# Side-chain preferences of a minibinder against a bacterial PD(D/E)XK endonuclease domain

The target is a bacterial protein containing a PD(D/E)XK endonuclease domain, and the sequence used here may represent only one of its domains. The binding site comprises an exposed strand edge, the helices near the N-terminus, the loop region after them and a central helix.

Target sequence: MLTLRHFRKIEKEIKGLKKCQSIYSRKKNALCYKLSKMGTQHRANAIERMIRDYLITMGNRVDYFGGNHSYDMVVNGKKVEVKSSLAQPISGKKYRYRFQNIKSGYFHEIILVFVTPKGIKIKRMNKNRLENQIRYAKCYSNGKTLELKELAA

The starting design is an 88-residue minibinder that meets this site with one strand and three helices.

Starting sequence: SDNNYEIFVNPDENPFDSLLRHLKELRKVFQKLQRADPGSKRARRLRRQIRNIVRAMLFQIVIMVTEGIISVADGNSLADQLRPFLAL

All structures and binding effects described here are computed, not measured. Each variant is made from, and compared with, the best design so far, called the reference. Swaps always refer to the binder and are carried forward only when a variant becomes the reference.

## The loop after the strand and the helical face

Variant P11M+Q31E+T66Y replaces a loop proline touching target Gly119, a glutamine touching target Leu4 and a threonine with no stable partner. It behaves in the predictions as a greatly improved binder and becomes the reference. Binder Met11 lies among target Asn29, Cys32, Gly119 and Ile120 and forms a backbone hydrogen bond with Lys118. Binder Tyr66 reaches target Met50 and hydrogen-bonds to Asp53, while binder Glu31 keeps the old contact. The two larger side chains probably fill unused space, although their contributions cannot be separated.

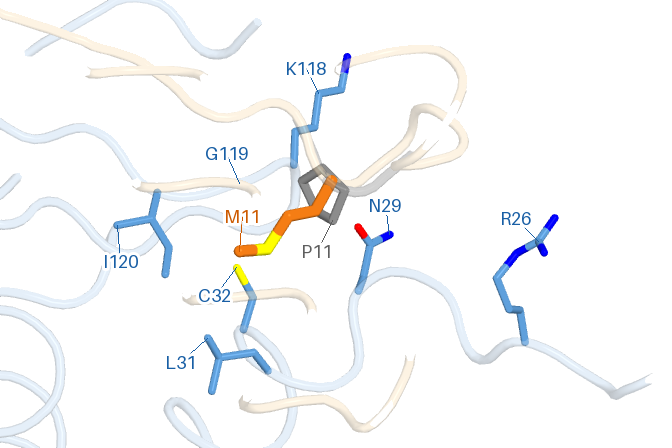
P11M, with the old side chain in gray, the new one in orange and target residues, including Asn29, Cys32, Gly119 and Ile120, in blue. The close-ups each come from a single predicted structure, whose polar contacts are dashed; a bond that most other predictions lack is treated as absent in the text.

In E67K+A79M+L82M, the original glutamate touches target Leu31 and hydrogen-bonds to its backbone, the alanine grazes target Thr57, and the leucine meets target Ile10. The variant shows much poorer predicted binding. The methionines contact the same partners, but binder Lys67 lacks the hydrogen bond, and binder Asp12 loses its bonds to target Lys28 and Asn29. Charge reversal beside a basic target loop is a plausible cause, though the methionines may contribute.

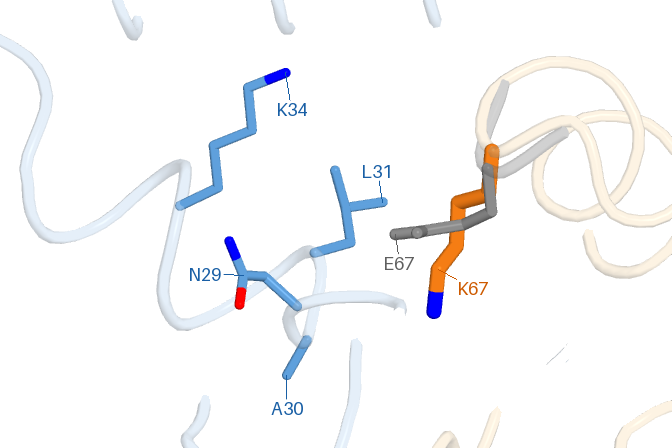
E67K beside target Asn29, Ala30, Leu31 and Lys34.

E31H changes a first-helix glutamate resting against target Leu4. The swap is expected to leave an equally good binder. The histidine only brushes that leucine, which suggests the contact matters little.

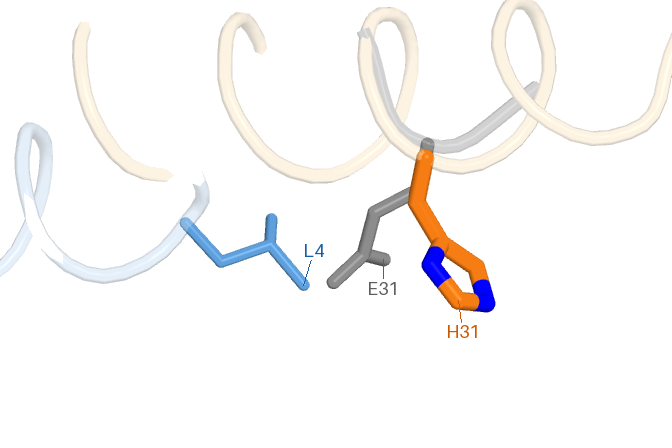
E31H beside target Leu4.

R83Y removes a third-helix arginine that touches target Met58 and hydrogen-bonds to the backbone of Thr57. Modelling places it below the reference. The tyrosine lies against target Met58 and Gly59 without that bond, and the ring contact apparently fails to compensate.

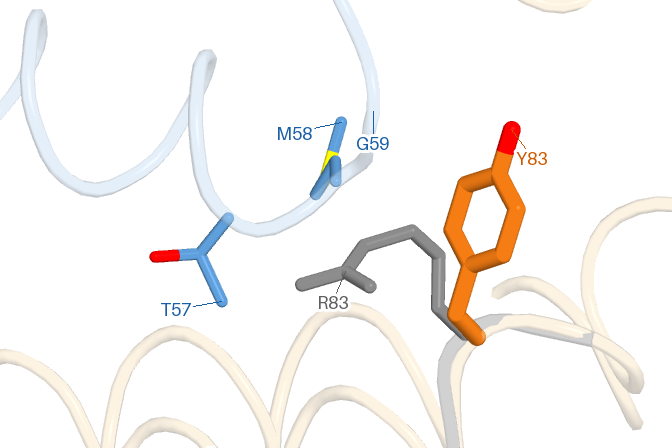
R83Y with target Thr57, Met58 and Gly59.

The binder is next altered by L20N+E67I+I69H. The old leucine contacts target Glu11, Ile14 and Lys15, the glutamate bonds to target Leu31, and the isoleucine skims target Gln21 and Arg26. The predicted grip stays about as it was. Binder Asn20 retains only target Ile14, binder His69 remains peripheral, and binder Ile67 touches target Leu31 without a hydrogen bond. That bond therefore seems dispensable here, unless other changes offset its loss.

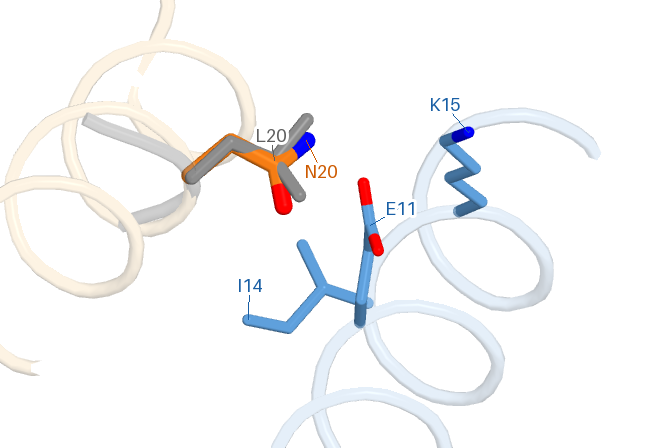
L20N with target Glu11, Ile14 and Lys15.

## The central helix and its surroundings

F59L shrinks a second-helix phenylalanine that sits among target Met50, Tyr54, Ile120 and Ile122. The variant behaves as an improved binder in the model and becomes the reference. The leucine keeps target Tyr54 and Ile122, and binder Ile63 now reaches target Ile120. A smaller hydrophobic group may let the helix settle more comfortably where the target's helix and strand meet.

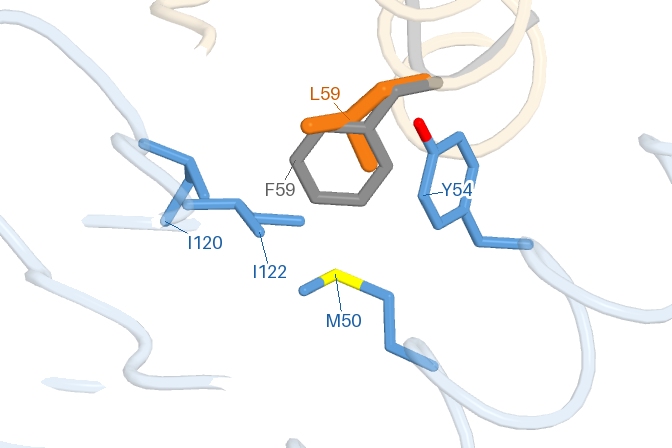
F59L among target Met50, Tyr54, Ile120 and Ile122.

N4D+Y5F+E67D changes three hydrogen-bonding residues, whose target partners are, respectively, the Asn126 backbone, Arg124 and the Leu31 backbone. The variant shows poorer computed binding. Binder Asp4 gains a salt bridge to target Arg129 but approaches the like-charged Glu109. Binder Phe5 gains hydrophobic contacts while losing the side-chain hydrogen bond, and binder Asp67 abandons target Leu31 for a salt bridge with Lys34. The new ion pairs apparently do not repay the combined costs.

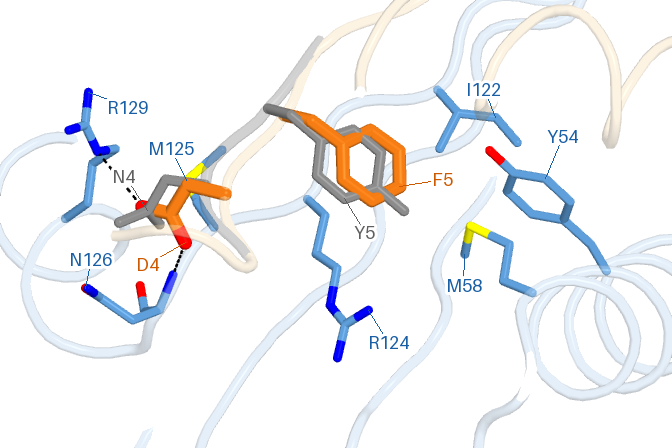
Y5F and N4D near target Tyr54, Arg124, Asn126 and Arg129.

Q60E+D74A+S77R replaces a glutamine without a lasting contact, an aspartate against target Leu17 and a serine hydrogen-bonded to target Glu13. These swaps are predicted to leave binding about equally strong. The alanine still meets target Leu17, the arginine forms a salt bridge with target Glu13, and the new glutamate finds no steady partner. Exchanging one polar link for another probably gains little.

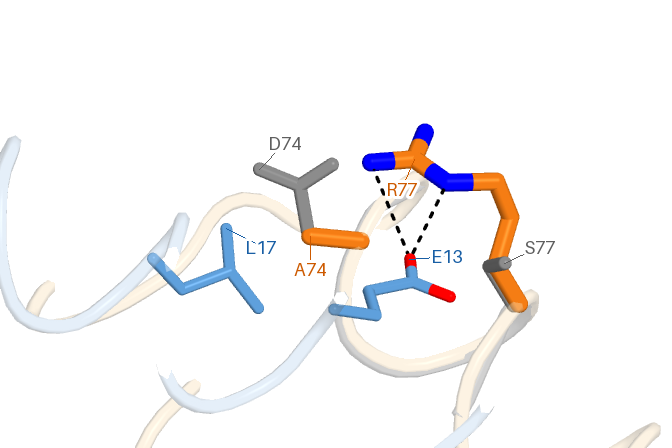
D74A and S77R with target Glu13 and Leu17.

Y5Q+L59I+Y66R alters the tyrosine bonded to target Arg124, the leucine against target Tyr54 and Ile122, and the tyrosine engaging target Arg49, Met50 and Asp53. The calculation places it far below the reference. Binder Gln5 keeps only its backbone pairing, whereas binder Ile59 retains the leucine's partners and adds target Met50. Binder Arg66 forms a salt bridge with target Asp53 but lies near target Arg49 and Arg52. Repulsion and the loss of both aromatic rings are likely contributors.

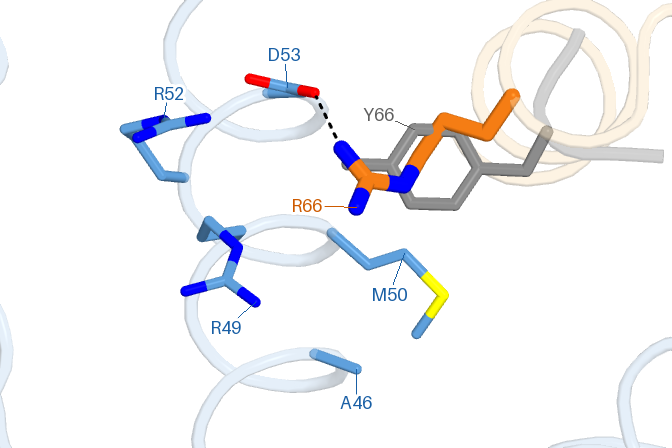
Y66R with target Arg49, Met50, Arg52 and Asp53.

In E6Q+F8W+V62K, the binder gives up a glutamate salt-bridged to target Lys121, a phenylalanine spanning target Lys118 to Lys121, and a valine against target Asp53, Tyr54 and Thr57. Its modelled grip loosens. The tryptophan and lysine keep their predecessors' partners, and the lysine adds a hydrogen bond to target Thr57, but the glutamine cannot form the salt bridge. That loss, or crowding by the larger residues, may be responsible.

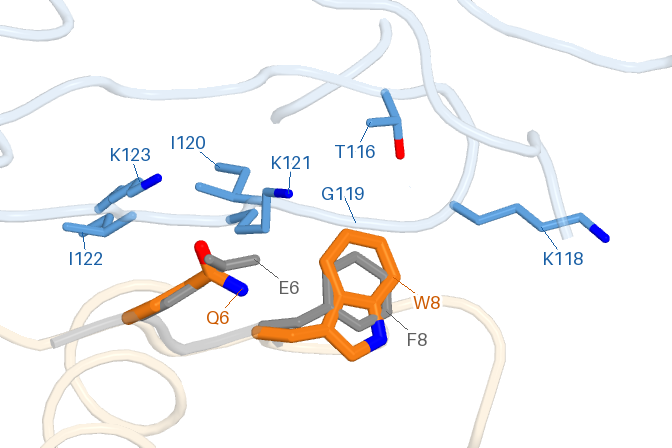
F8W and E6Q along target Lys118 to Lys123.

## The target's N-terminal helices and strand edge

Variant F16A+D17M+L58Q replaces a phenylalanine contacting target Ile14, Leu17, Lys18 and Gln21, an aspartate paired with target Lys18, and a leucine against target Thr57 and Met58. It is predicted to behave much like the reference. The alanine and methionine both touch target Lys18, the alanine's backbone bonds to target Gln21, and the glutamine meets target Tyr54 and Met58. The lost ring and salt bridge seem either minor or compensated.

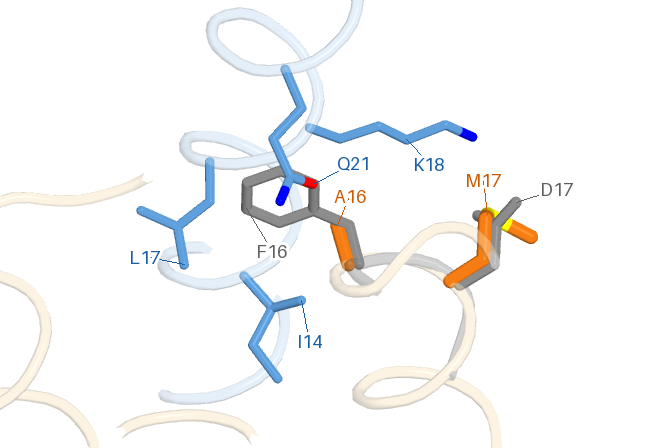
F16A and D17M with target Ile14, Leu17, Lys18 and Gln21.

F85H changes a third-helix phenylalanine lying against target Leu2 and Phe7. The variant shows better predicted binding and becomes the reference. The histidine keeps both partners, so the local contacts do not explain the gain. Elsewhere, binder Met11 picks up target Ala30 and Ile120, perhaps reflecting a small shift in how the binder sits.

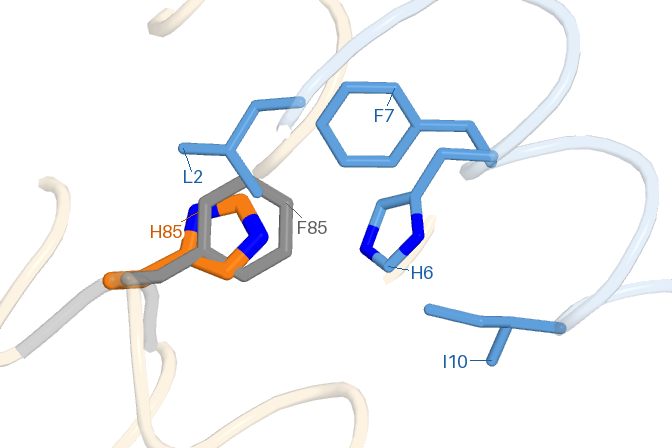
F85H with target Leu2, His6, Phe7 and Ile10.

F8L replaces the ring running along target Lys118 to Lys121. The swap is expected to give a comparable binder. The leucine touches only target Lys121 and Ala153, suggesting that broad side-chain coverage is unnecessary here.

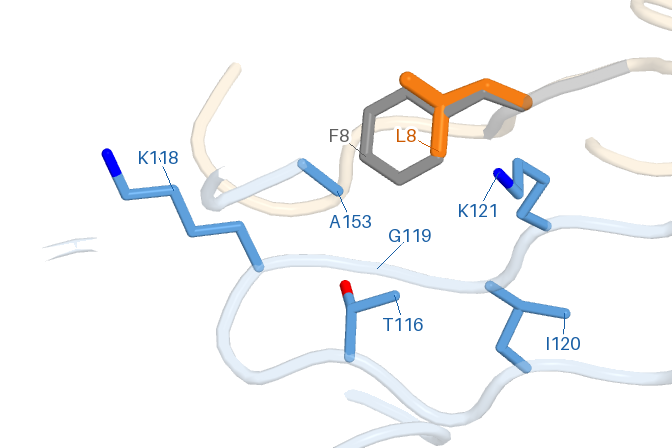
F8L near target Lys118 to Lys121 and Ala153.

I7M alters an isoleucine whose backbone pairs with target Ile122. Prediction places it below the reference. The methionine preserves the pairing and touches target Tyr54, but neighbouring binder Glu6 loses its salt bridge to target Lys121. The β-branched isoleucine may hold the strand in a more suitable shape.

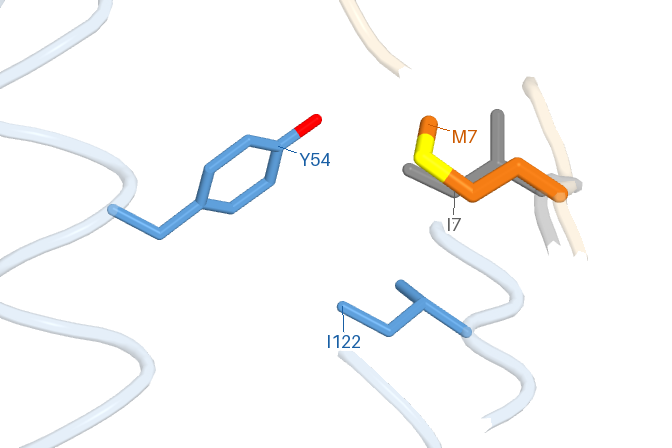
I7M with target Tyr54 and Ile122.

L82I alters the binder at a leucine that now only grazes target Ile10. The computed grip is essentially unchanged. The isoleucine makes fuller contact with that residue, apparently too small a change to matter.

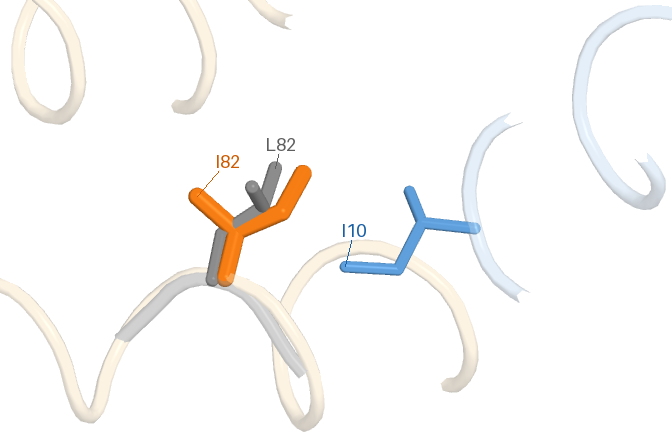
L82I beside target Ile10.

## The flanking loops

Variant N3Q+D12Q+E67D changes an asparagine bonded to target Glu109, an aspartate touching target Lys118, and a glutamate that now bonds to target Tyr24, Arg26 and the Leu31 backbone. It behaves as a compromised binder in the model. Binder Gln3 shifts its hydrogen bonding to target Asn126, and binder Gln12 keeps the old contact. Binder Asp67 engages only target Asn29, so the loss of the glutamate's network is a possible cause.

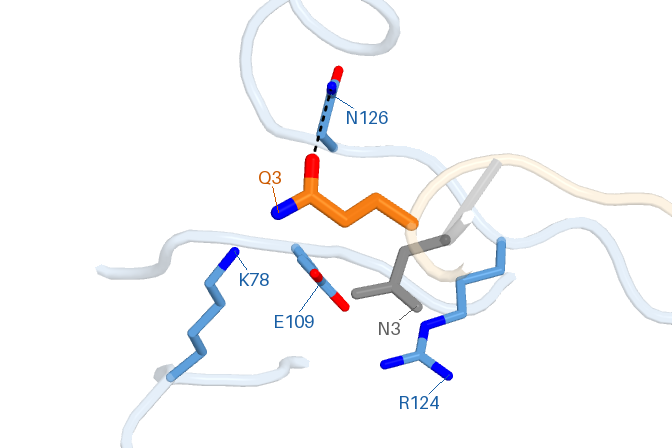
N3Q with target Lys78, Glu109, Arg124 and Asn126.

E67D alone shortens that same glutamate, which also rests against target Ala30 and Leu31. The variant shows poorer predicted binding. The aspartate scarcely reaches those residues and loses both the hydrogen bonds and the salt bridge to target Arg26. Since charge is conserved, reach is the likely limitation.

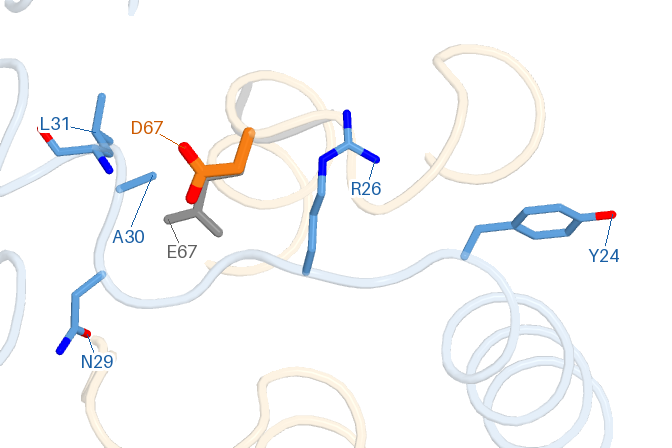
E67D with target Tyr24, Arg26, Asn29, Ala30 and Leu31.

N10D changes a strand asparagine in marginal contact with target Arg26 and Lys118. The swap is predicted to leave an equally good binder. The aspartate remains just as loosely engaged, presumably too distant to profit from their positive charges.

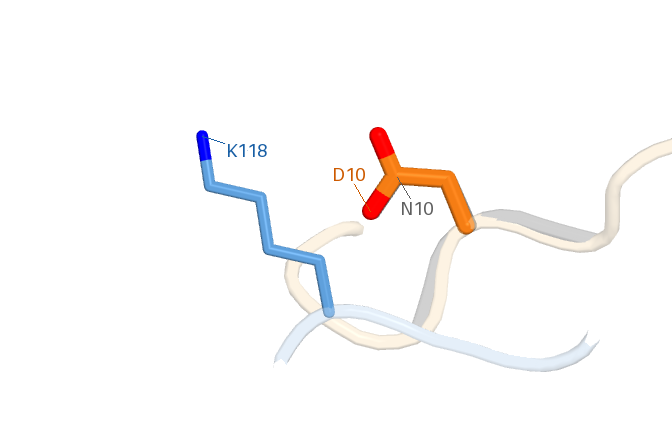
N10D beside target Lys118.

## The interface as a whole

The best design is the reference established by F85H. It carries P11M+Q31E+F59L+T66Y+F85H, has a confidently modelled interface and is predicted to bind far better than the starting design.

Final sequence: SDNNYEIFVNMDENPFDSLLRHLKELRKVFEKLQRADPGSKRARRLRRQIRNIVRAMLLQIVIMVYEGIISVADGNSLADQLRPHLAL

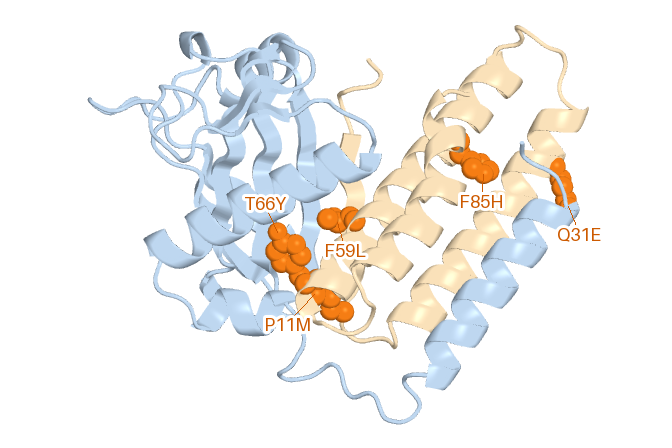
The final complex, with the target in pale blue, the binder in pale orange and side chains that differ from the start as orange spheres.

The predictions favor a binder strand paired with target Ile120, Ile122 and Arg124, with isoleucine rather than methionine at binder position 7. They also favor methionine at binder position 11, between the target's loops, together with tyrosine at 66, against its central helix, although these were introduced only in combination. Single swaps support leucine over phenylalanine at binder position 59, histidine over phenylalanine at 85, a hydrogen-bonding arginine over tyrosine at 83, and the longer glutamate over aspartate at 67. Binder Leu23, Leu26 and Phe30 provide hydrophobic cover for target Phe7, but were never varied.

Binder positions 8, 10, 31 and 82 each tolerate a single swap without predicted benefit. With less certainty, the combined variants argue against positive charge at binder positions 62, 66 and 67, and against giving up the binder's Tyr5 or Glu6. An added salt bridge is no assurance of better predicted binding, and side-chain size and reach appear to be the more useful guides.